# Mutating an antibody Fv against a DUF1904 family protein

The target is a DUF1904 family protein from Bacillota. The site is mostly helical, with a short stretch of loop.

Target sequence: MPKLVFKGVKIEEVKALSTQLVDTLAGIANAPRHVFTLECVENPFIYDGEIVTPAPVIQVQWIERGQVVRDQMATAIDQAVRSNGYDHVEIVFSELKKGDYYINAKVY

Starting Fv: VH: QVQLVQSGAEVKKPGASVKVSCKAFGYTFTDNRIHWVRQAPGQGLEWVGWIIPIVDFTRYAQKFQGRVTMTRDTSISTAYMELSRLRSDDTAVYYCARLAYSRSGLRVSWGQGTMVTVSS VL: DIQMTQSPSSVSASVGDRVTIACQASQYVDDYLNWYQQRPGKAPQLLIYKASRLQSGVPSRFSGSGSGTDFTLTINSLQPEDFATYYCQQYDYSPRTFGGGTKLEIK

Structure prediction before any mutation:
């Protein structure tokens, strides 16, 4: 159940990149396409008292599959986002531990 | 215009290896997976595997594990499939295919096919 | 591996007929299902993706439906150029598996 949260990327850009990126990530992670969810969050970024235009931050919530897979997923995400004209992209992975994730009250 | 151009037909003996190339034109080669599919004479389509060129990552159908290797050379936009320890039942047309998603939907581009004949 | 069961294996029909081809996945694949048309001696061509979406340039007489495990391809008002073999393929899981094919013969 990989979940990607895009911050600082325009909604139309996330829509346009989403289907190909999920295809690539599903291959890398060896997971079916349908378990991937993408969120686009449009929110202000604050720096030193000012609202600023942020560099994108993509947060990936996933069941850990090792550093090699993480690096490959990060490469694919970075390429997809930076191909839309962003010069700087940050990607953060957060592990979902077994036992911390429930679907309809069933633990995974 | 997207085009995949494959290497020419091969005739091989049992036990040999074959390496088929697939050169991509008209798109950024690292954007999409390259799939390999084969079709024995008179039979259906059989997926062999794929490669994700940007990260050089592969998956193979279980039937081919240990006998197939998929590689690519991004500098010449070319994917390769090598099948070893050939048997007569490996006789087939081998296709490469590119699947790309866009605003207008899914596009699938096929190579012209490479006939591989395995005979004594 | 997900098994894709396609039926019938062959069908004979006349120009103008309506033909329906079924495809069943051994497990849930959402609507990530393609339909291909393959004419003799040619590479397959994508007709329908995501179960029901017509590929650009495909005549409207082709339609697809279904989700989960059960899918159908329908050809309304069959034309002579529709003589071909039709394959379903799921693309939710790896390996991406094909159905066994349905050969459509025009009388």
């Amino acid at each position: 159940m990989p979940k990607l949260v895009f911050k600082g990327v325009k909604i139309e850009e996330v829509k346009a990149l989403s289907t190909q990126l999920v295809d690539t990530l599903a291959g890398i992670a060896n997971a079916p396409r349908h378990v991937f969810t993408l969120e686009c969050v449009e929110n202000p970024f604050i720096y030193d008292g000012e609202i600023v235009t942020p560099a994108p931050v993509i947060q990936v919530q996933w069941i850990e599959r090792g550093q090699v897979v993480r690096d490959q997923m990060a490469t694919a995400i970075d390429q997809a986002v930076r191909s839309n004209g962003y010069d700087h992209v940050e990607i953060v992975f957060s592990e979902l531990k077994k036992g911390d994730y429930y679907i309809n009250a069933k633990v995974y | 215009q997207v085009q995949l151009v494959q290497s020419g037909a091969e005739v091989k003996k049992p036990g040999a290896s074959v390496k088929v190339s697939c050169k991509a034109f008209g798109y950024t080669f690292t954007d999409n997976r390259i799939h390999w599919v084969r079709q024995a004479p008179g039979q259906g389509l059989e997926w062999v595997g794929w490669i994700i060129p940007i990260v050089d990552f592969t998956r193979y159908a279980q039937k081919f594990q240990g006998r197939v290797t998929m590689t690519r050379d991004t500098s010449i936009s070319t994917a390769y499939m090598e099948l070893s320890r050939l048997r007569s039942d490996d006789t087939a047309v081998y296709y490469c295919a590119r699947l790309a998603y866009s605003r207008s939907g899914l596009r699938v581009s096929w190579g012209q096919g490479t006939m591989v004949t395995v005979s004594s | 591996d997900i098994q894709m069961t396609q039926s019938p294996s062959s069908v004979s029909a006349s120009v103008g007929d309506r033909v329906t081809i079924a495809c069943q996945a051994s497990q849930y694949v959402d609507d990530y299902l393609n339909w291909y048309q393959q004419r003799p001696g040619k590479a397959p061509q994508l007709l329908i993706y995501k179960a029901s979406r017509l590929q650009s340039g495909v005549p409207s007489r082709f339609s697809g439906s279904g989700s989960g495990t059960d899918f159908t391809l329908t050809i309304n008002s069959l034309q002579p150029e529709d003589f071909a073999t039709y394959y379903c393929q799921q693309y939710d899981y790896s390996p991406r598996t094909f159905g066994g094919g349905t050969k459509l013969e025009i009388k």

The effects on binding described here may be believable, but structures and outcomes alike are computed, not measured. Antibody residues are marked HC (heavy chain) or LC (light chain) and numbered sequentially along each chain; unmarked residues are the target's. Each variant is built on and compared with the template, meaning the best design so far.

## 1. HC p.Ile54Leu and HC p.Phe57Leu

In CDR-H2, HC Ile54 rests against target Thr75 and Gln79, while HC Phe57 covers Gly27, Ile28 and Gln72. With leucine at both positions, the variant scores far above the start and becomes the template.

HC Leu54 keeps its neighbours and adds Ala76, whereas HC Leu57 concentrates on Ile28. Leucine's shape may fit these helices better, but neither mutation can be credited separately.

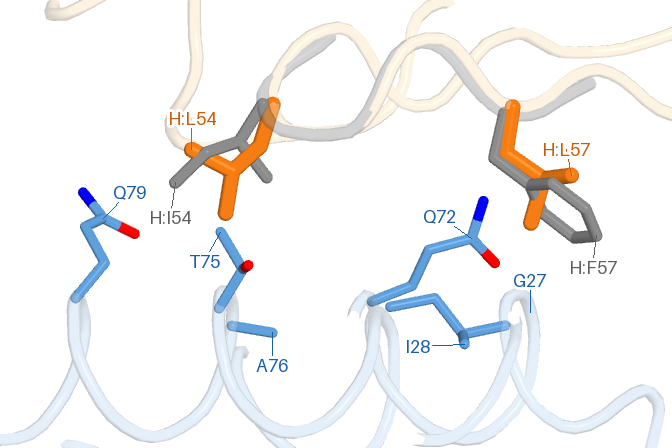
HC p.Ile54Leu and HC p.Phe57Leu, with old side chains gray, new ones orange, and target residues, including Ile28, Thr75, Ala76 and Gln79, blue. The close-ups each come from a single predicted structure, whose polar contacts are dashed; only those that persist from model to model count as bonds in the text.

## 2. LC p.Tyr28Trp

LC Tyr28 in CDR-L1 lies against target His34. Enlarging it to tryptophan leaves computed binding essentially unchanged, so the template stays. The indole only grazes His34, and its extra surface probably goes unused.

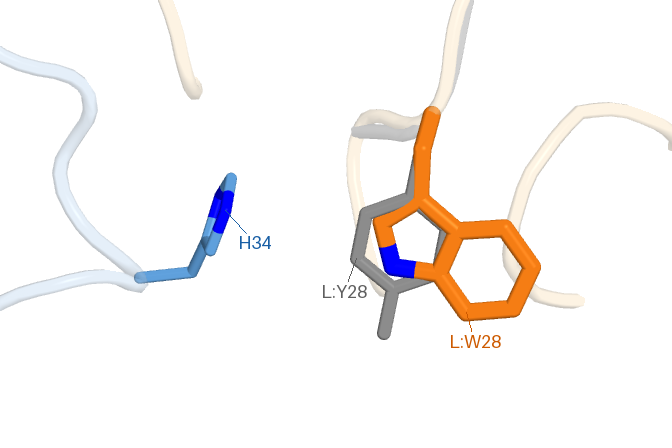
LC p.Tyr28Trp beside target His34.

## 3. LC p.Tyr93Thr

LC Tyr93 in CDR-L3 contacts target Pro32 and His34. The threonine variant scores level with the template and is not kept. Only a faint touch on Pro32 remains, suggesting that this ring contributes little.

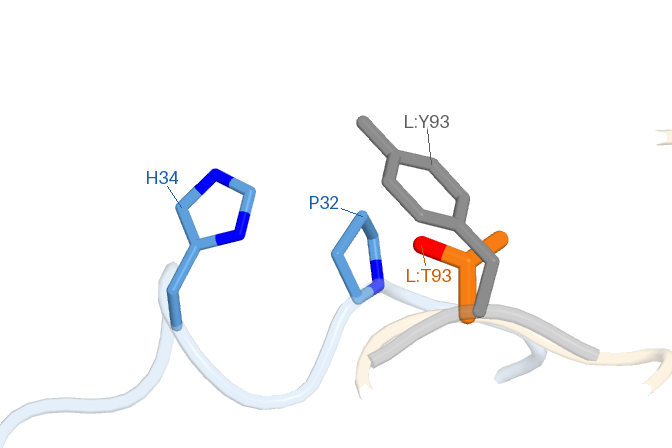
LC p.Tyr93Thr with target Pro32 and His34.

## 4. HC p.Asp31Ser

HC Asp31 in CDR-H1 hydrogen-bonds through its backbone to target Gln20. Serine is comparable by the score, and aspartate stays. HC Ser31 just brushes Gln20 and Thr24, so neither the charge nor that bond appears decisive.

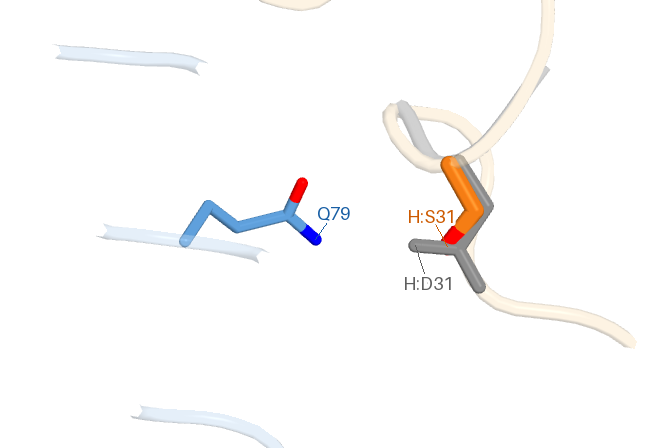
HC p.Asp31Ser, with target Gln79 drawn.

## 5. LC p.Asp92Thr

LC Asp92 in CDR-L3 touches target Pro32 and His34, and hydrogen-bonds to the backbone of Arg33 and His34 and to the His34 side chain. With threonine, computed binding holds about steady, and the template is unchanged.

LC Thr92 only skims these residues, and LC Tyr28 and LC Tyr93 lose their packing against His34. The contacts don't explain why this costs so little.

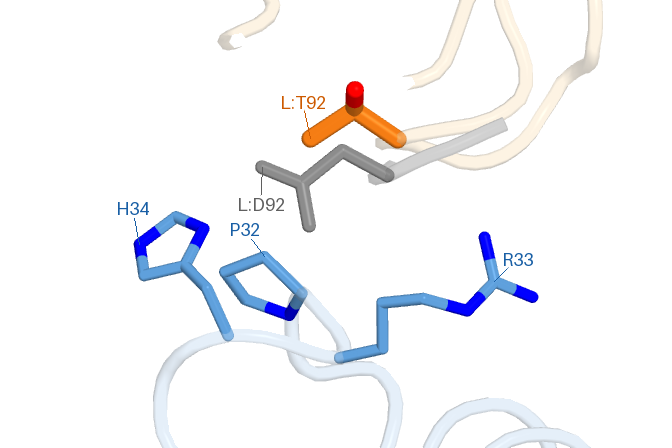
LC p.Asp92Thr near target Pro32, Arg33 and His34.

## 6. HC p.Trp50Ile

HC Trp50 in CDR-H2 lies over target Gly27. Isoleucine sends computed binding sharply down, so tryptophan stays.

HC Ile50 makes no lasting target contact. Elsewhere, HC Tyr101 stops packing against Arg33, although HC Arg59 gains a hydrogen bond to the Ile28 backbone and HC Arg103 no longer sits near the like-charged Lys15. Glycine leaves a helix's backbone exposed, and a broad indole can probably cover that patch where isoleucine falls short.

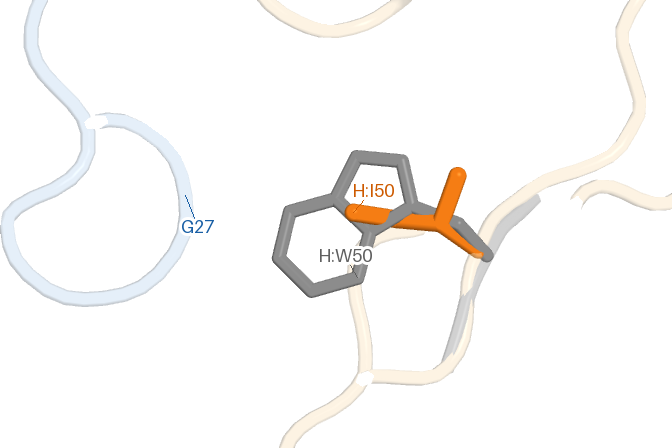
HC p.Trp50Ile next to target Gly27.

## 7. LC p.Asp30Gly and LC p.Tyr32Leu

In CDR-L1, LC Asp30 contacts target His34, and LC Tyr32 contacts both Arg33 and His34. The double mutant scores below the template and is dropped.

LC Gly30 has no stable contact, and LC Leu32 keeps only Arg33. Reduced cover of His34 or a looser, glycine-containing loop could be responsible, and either mutation could carry the cost.

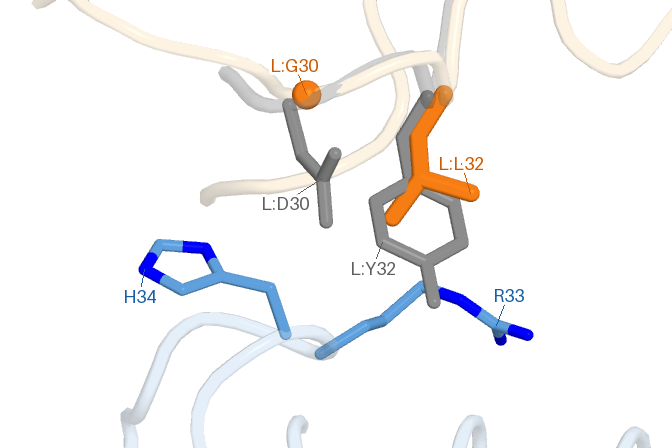
LC p.Asp30Gly and LC p.Tyr32Leu with target Arg33 and His34.

## 8. LC p.Tyr91Ser

LC Tyr91 in CDR-L3 leans on target Arg33 and hydrogen-bonds to it through its own backbone. Serine makes no clear difference to the score and is not adopted. It scarcely reaches Arg33, which suggests that a ring is optional here.

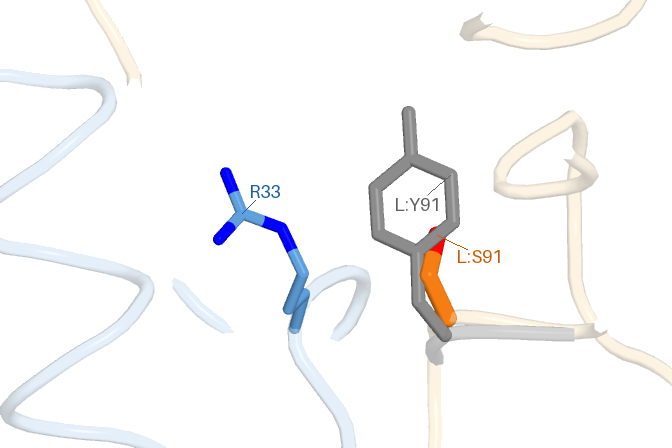
LC p.Tyr91Ser beside target Arg33.

## 9. LC p.Tyr28Thr

This mutation replaces the LC Tyr28 ring against target His34 with a small polar side chain. The variant roughly ties with the template, which stays. LC Thr28 makes no persistent contact, so this position's packing looks dispensable.

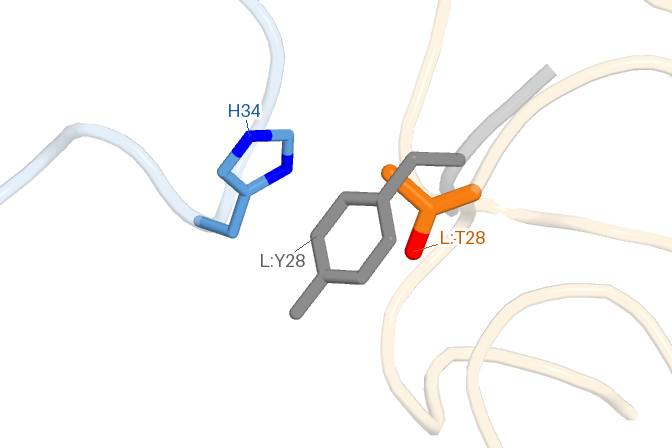
LC p.Tyr28Thr with target His34.

## 10. LC p.Asp92Arg

Arginine reverses the charge of LC Asp92, which touches target Pro32 and hydrogen-bonds to Arg33 and His34. Computed binding hardly moves, and aspartate is retained.

LC Arg92 only grazes His34. LC Tyr28 and LC Asp30 lose their packing against His34, as does HC Arg33 against Asp23. Given the threonine result too, the aspartate's hydrogen bonds may be worth little more than those it would make with water.

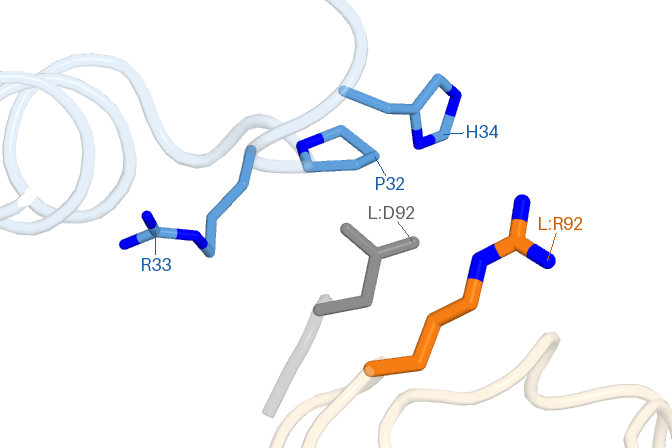
LC p.Asp92Arg near target Pro32, Arg33 and His34.

## 11. HC p.Arg59Asn and LC p.Tyr91Trp

HC Arg59 in CDR-H2 contacts and hydrogen-bonds to target Asn30, while LC Tyr91 engages target Arg33. The pair of mutations is inferior by the score, and neither is carried forward.

HC Asn59 hardly reaches Asn30. LC Trp91 still lies against Arg33, but its backbone hydrogen bond is gone, as is the packing of HC Tyr101 on that arginine. Lost reach, crowding by the indole, or both could explain the decline.

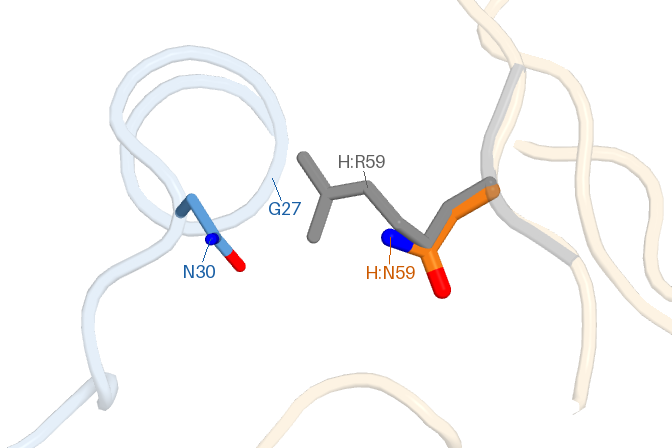
HC p.Arg59Asn with target Gly27 and Asn30.

## 12. LC p.Tyr28His and LC p.Asp30Leu

Both original CDR-L1 residues touch target His34. The variant scores on a par with the template and is set aside. LC His28 loses steady contact, while LC Leu30 still meets His34, so a negative charge at LC 30 seems unnecessary.

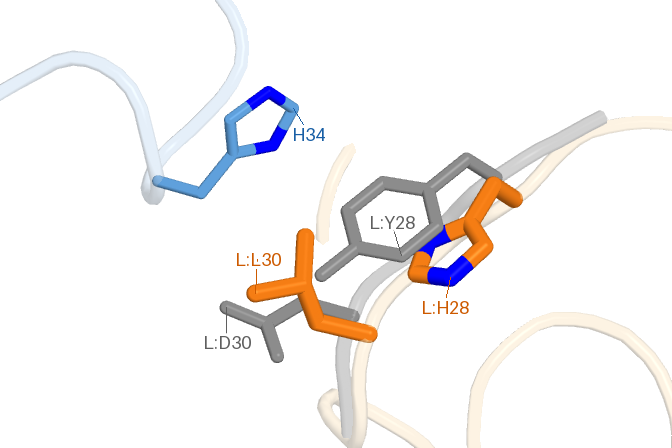
LC p.Tyr28His and LC p.Asp30Leu beside target His34.

## 13. HC p.Arg33Ile and HC p.Val55Glu

HC Arg33 in CDR-H1 lies against target Asp23, forming a salt bridge and a hydrogen bond to its backbone. HC Val55 in CDR-H2 sits among Ile28, Gln72 and Thr75. Computed binding goes down with the two mutations, and the template stays.

HC Ile33 keeps only the packing against Asp23, and HC Glu55 retains Ile28 and Gln72 but loses Thr75. From this variant alone, either the lost polar bonds or a charge beside nonpolar Ile28 could be the cause.

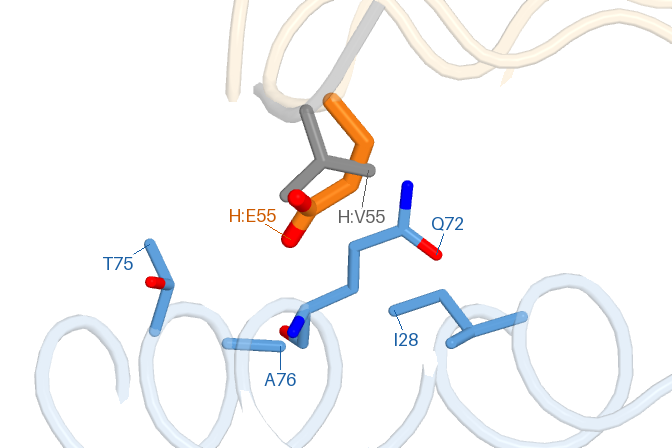
HC p.Val55Glu among target Ile28, Gln72, Thr75 and Ala76.

## 14. HC p.Arg33Ile

Here HC Arg33, the salt-bridge partner of target Asp23, is mutated alone. The variant is superior by the score and becomes the template.

HC Ile33 rests against Asp23 without the polar bonds. LC Arg96 also pairs with that aspartate, so a second arginine may cost more to bury than it returns. The comparison also points to HC p.Val55Glu as the liability in variant 13.

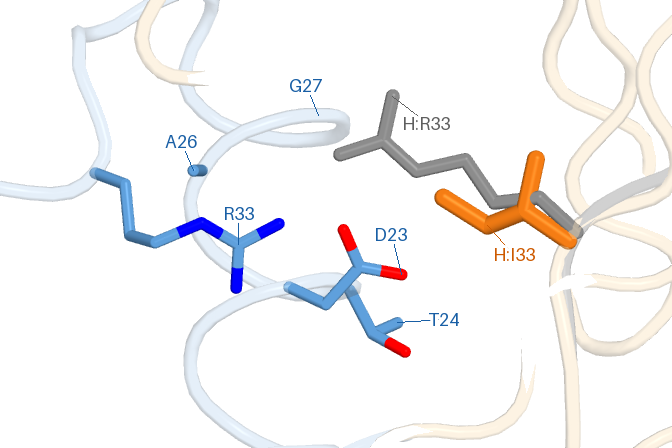
HC p.Arg33Ile with target Asp23, Thr24, Ala26, Gly27 and Arg33.

## 15. HC p.Leu99Pro

HC Leu99 in CDR-H3 makes only glancing contact with target Gln20. With proline, computed binding goes up, and the mutation is kept. HC Pro99 touches Gln20 just as lightly, so contacts don't explain the gain. Proline may hold the loop in a useful shape.

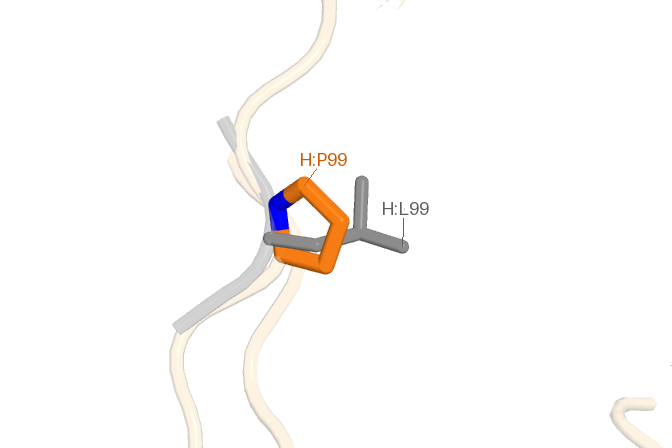
HC p.Leu99Pro, with no target residue close enough to draw.

## The best design and what the target wants

Variant 15 is the best overall and scores far above the start, with a confidently predicted interface. It carries HC p.Arg33Ile, HC p.Ile54Leu, HC p.Phe57Leu and HC p.Leu99Pro.

Final Fv: VH: QVQLVQSGAEVKKPGASVKVSCKAFGYTFTDNIIHWVRQAPGQGLEWVGWIIPLVDLTRYAQKFQGRVTMTRDTSISTAYMELSRLRSDDTAVYYCARPAYSRSGLRVSWGQGTMVTVSS VL: DIQMTQSPSSVSASVGDRVTIACQASQYVDDYLNWYQQRPGKAPQLLIYKASRLQSGVPSRFSGSGSGTDFTLTINSLQPEDFATYYCQQYDYSPRTFGGGTKLEIK

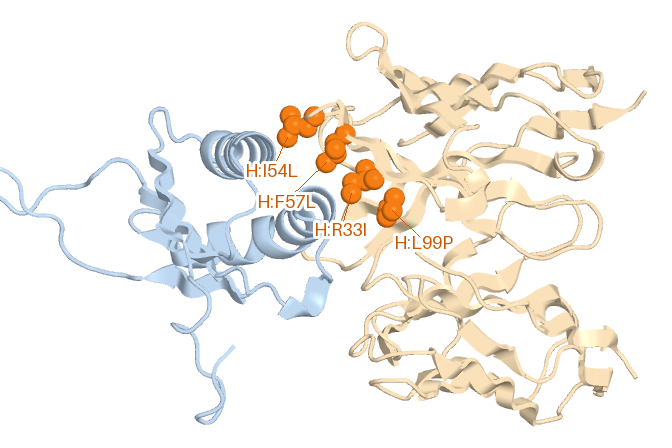
The final complex, with the target pale blue, the binder pale orange, and side chains that differ from the start as orange spheres.

The predictions favor a nonpolar heavy-chain surface against the helices: HC Trp50 over Gly27, HC Val55 by Ile28, and HC Leu54 and HC Leu57, tested together, against Ala76 and Ile28 respectively. They also prefer isoleucine to arginine at HC 33, and proline to leucine at HC 99.

In the model, HC Asn32 hydrogen-bonds to Gln20, HC Tyr101 spans Thr19, Gln20, Asp23 and Arg33, and LC Arg96 pairs with Asp23, though no variant tests these residues. LC 28, LC 92, LC 93 and HC 31 tolerate the substitutions tried but gain nothing.

For predicted binding, avoid trading HC Trp50 for a smaller aliphatic residue or putting an acid at HC 55. It also seems prudent to keep a long polar side chain at HC 59 and a ring at LC 32, and to avoid glycine at LC 30 and tryptophan at LC 91, though that evidence comes only from paired mutations.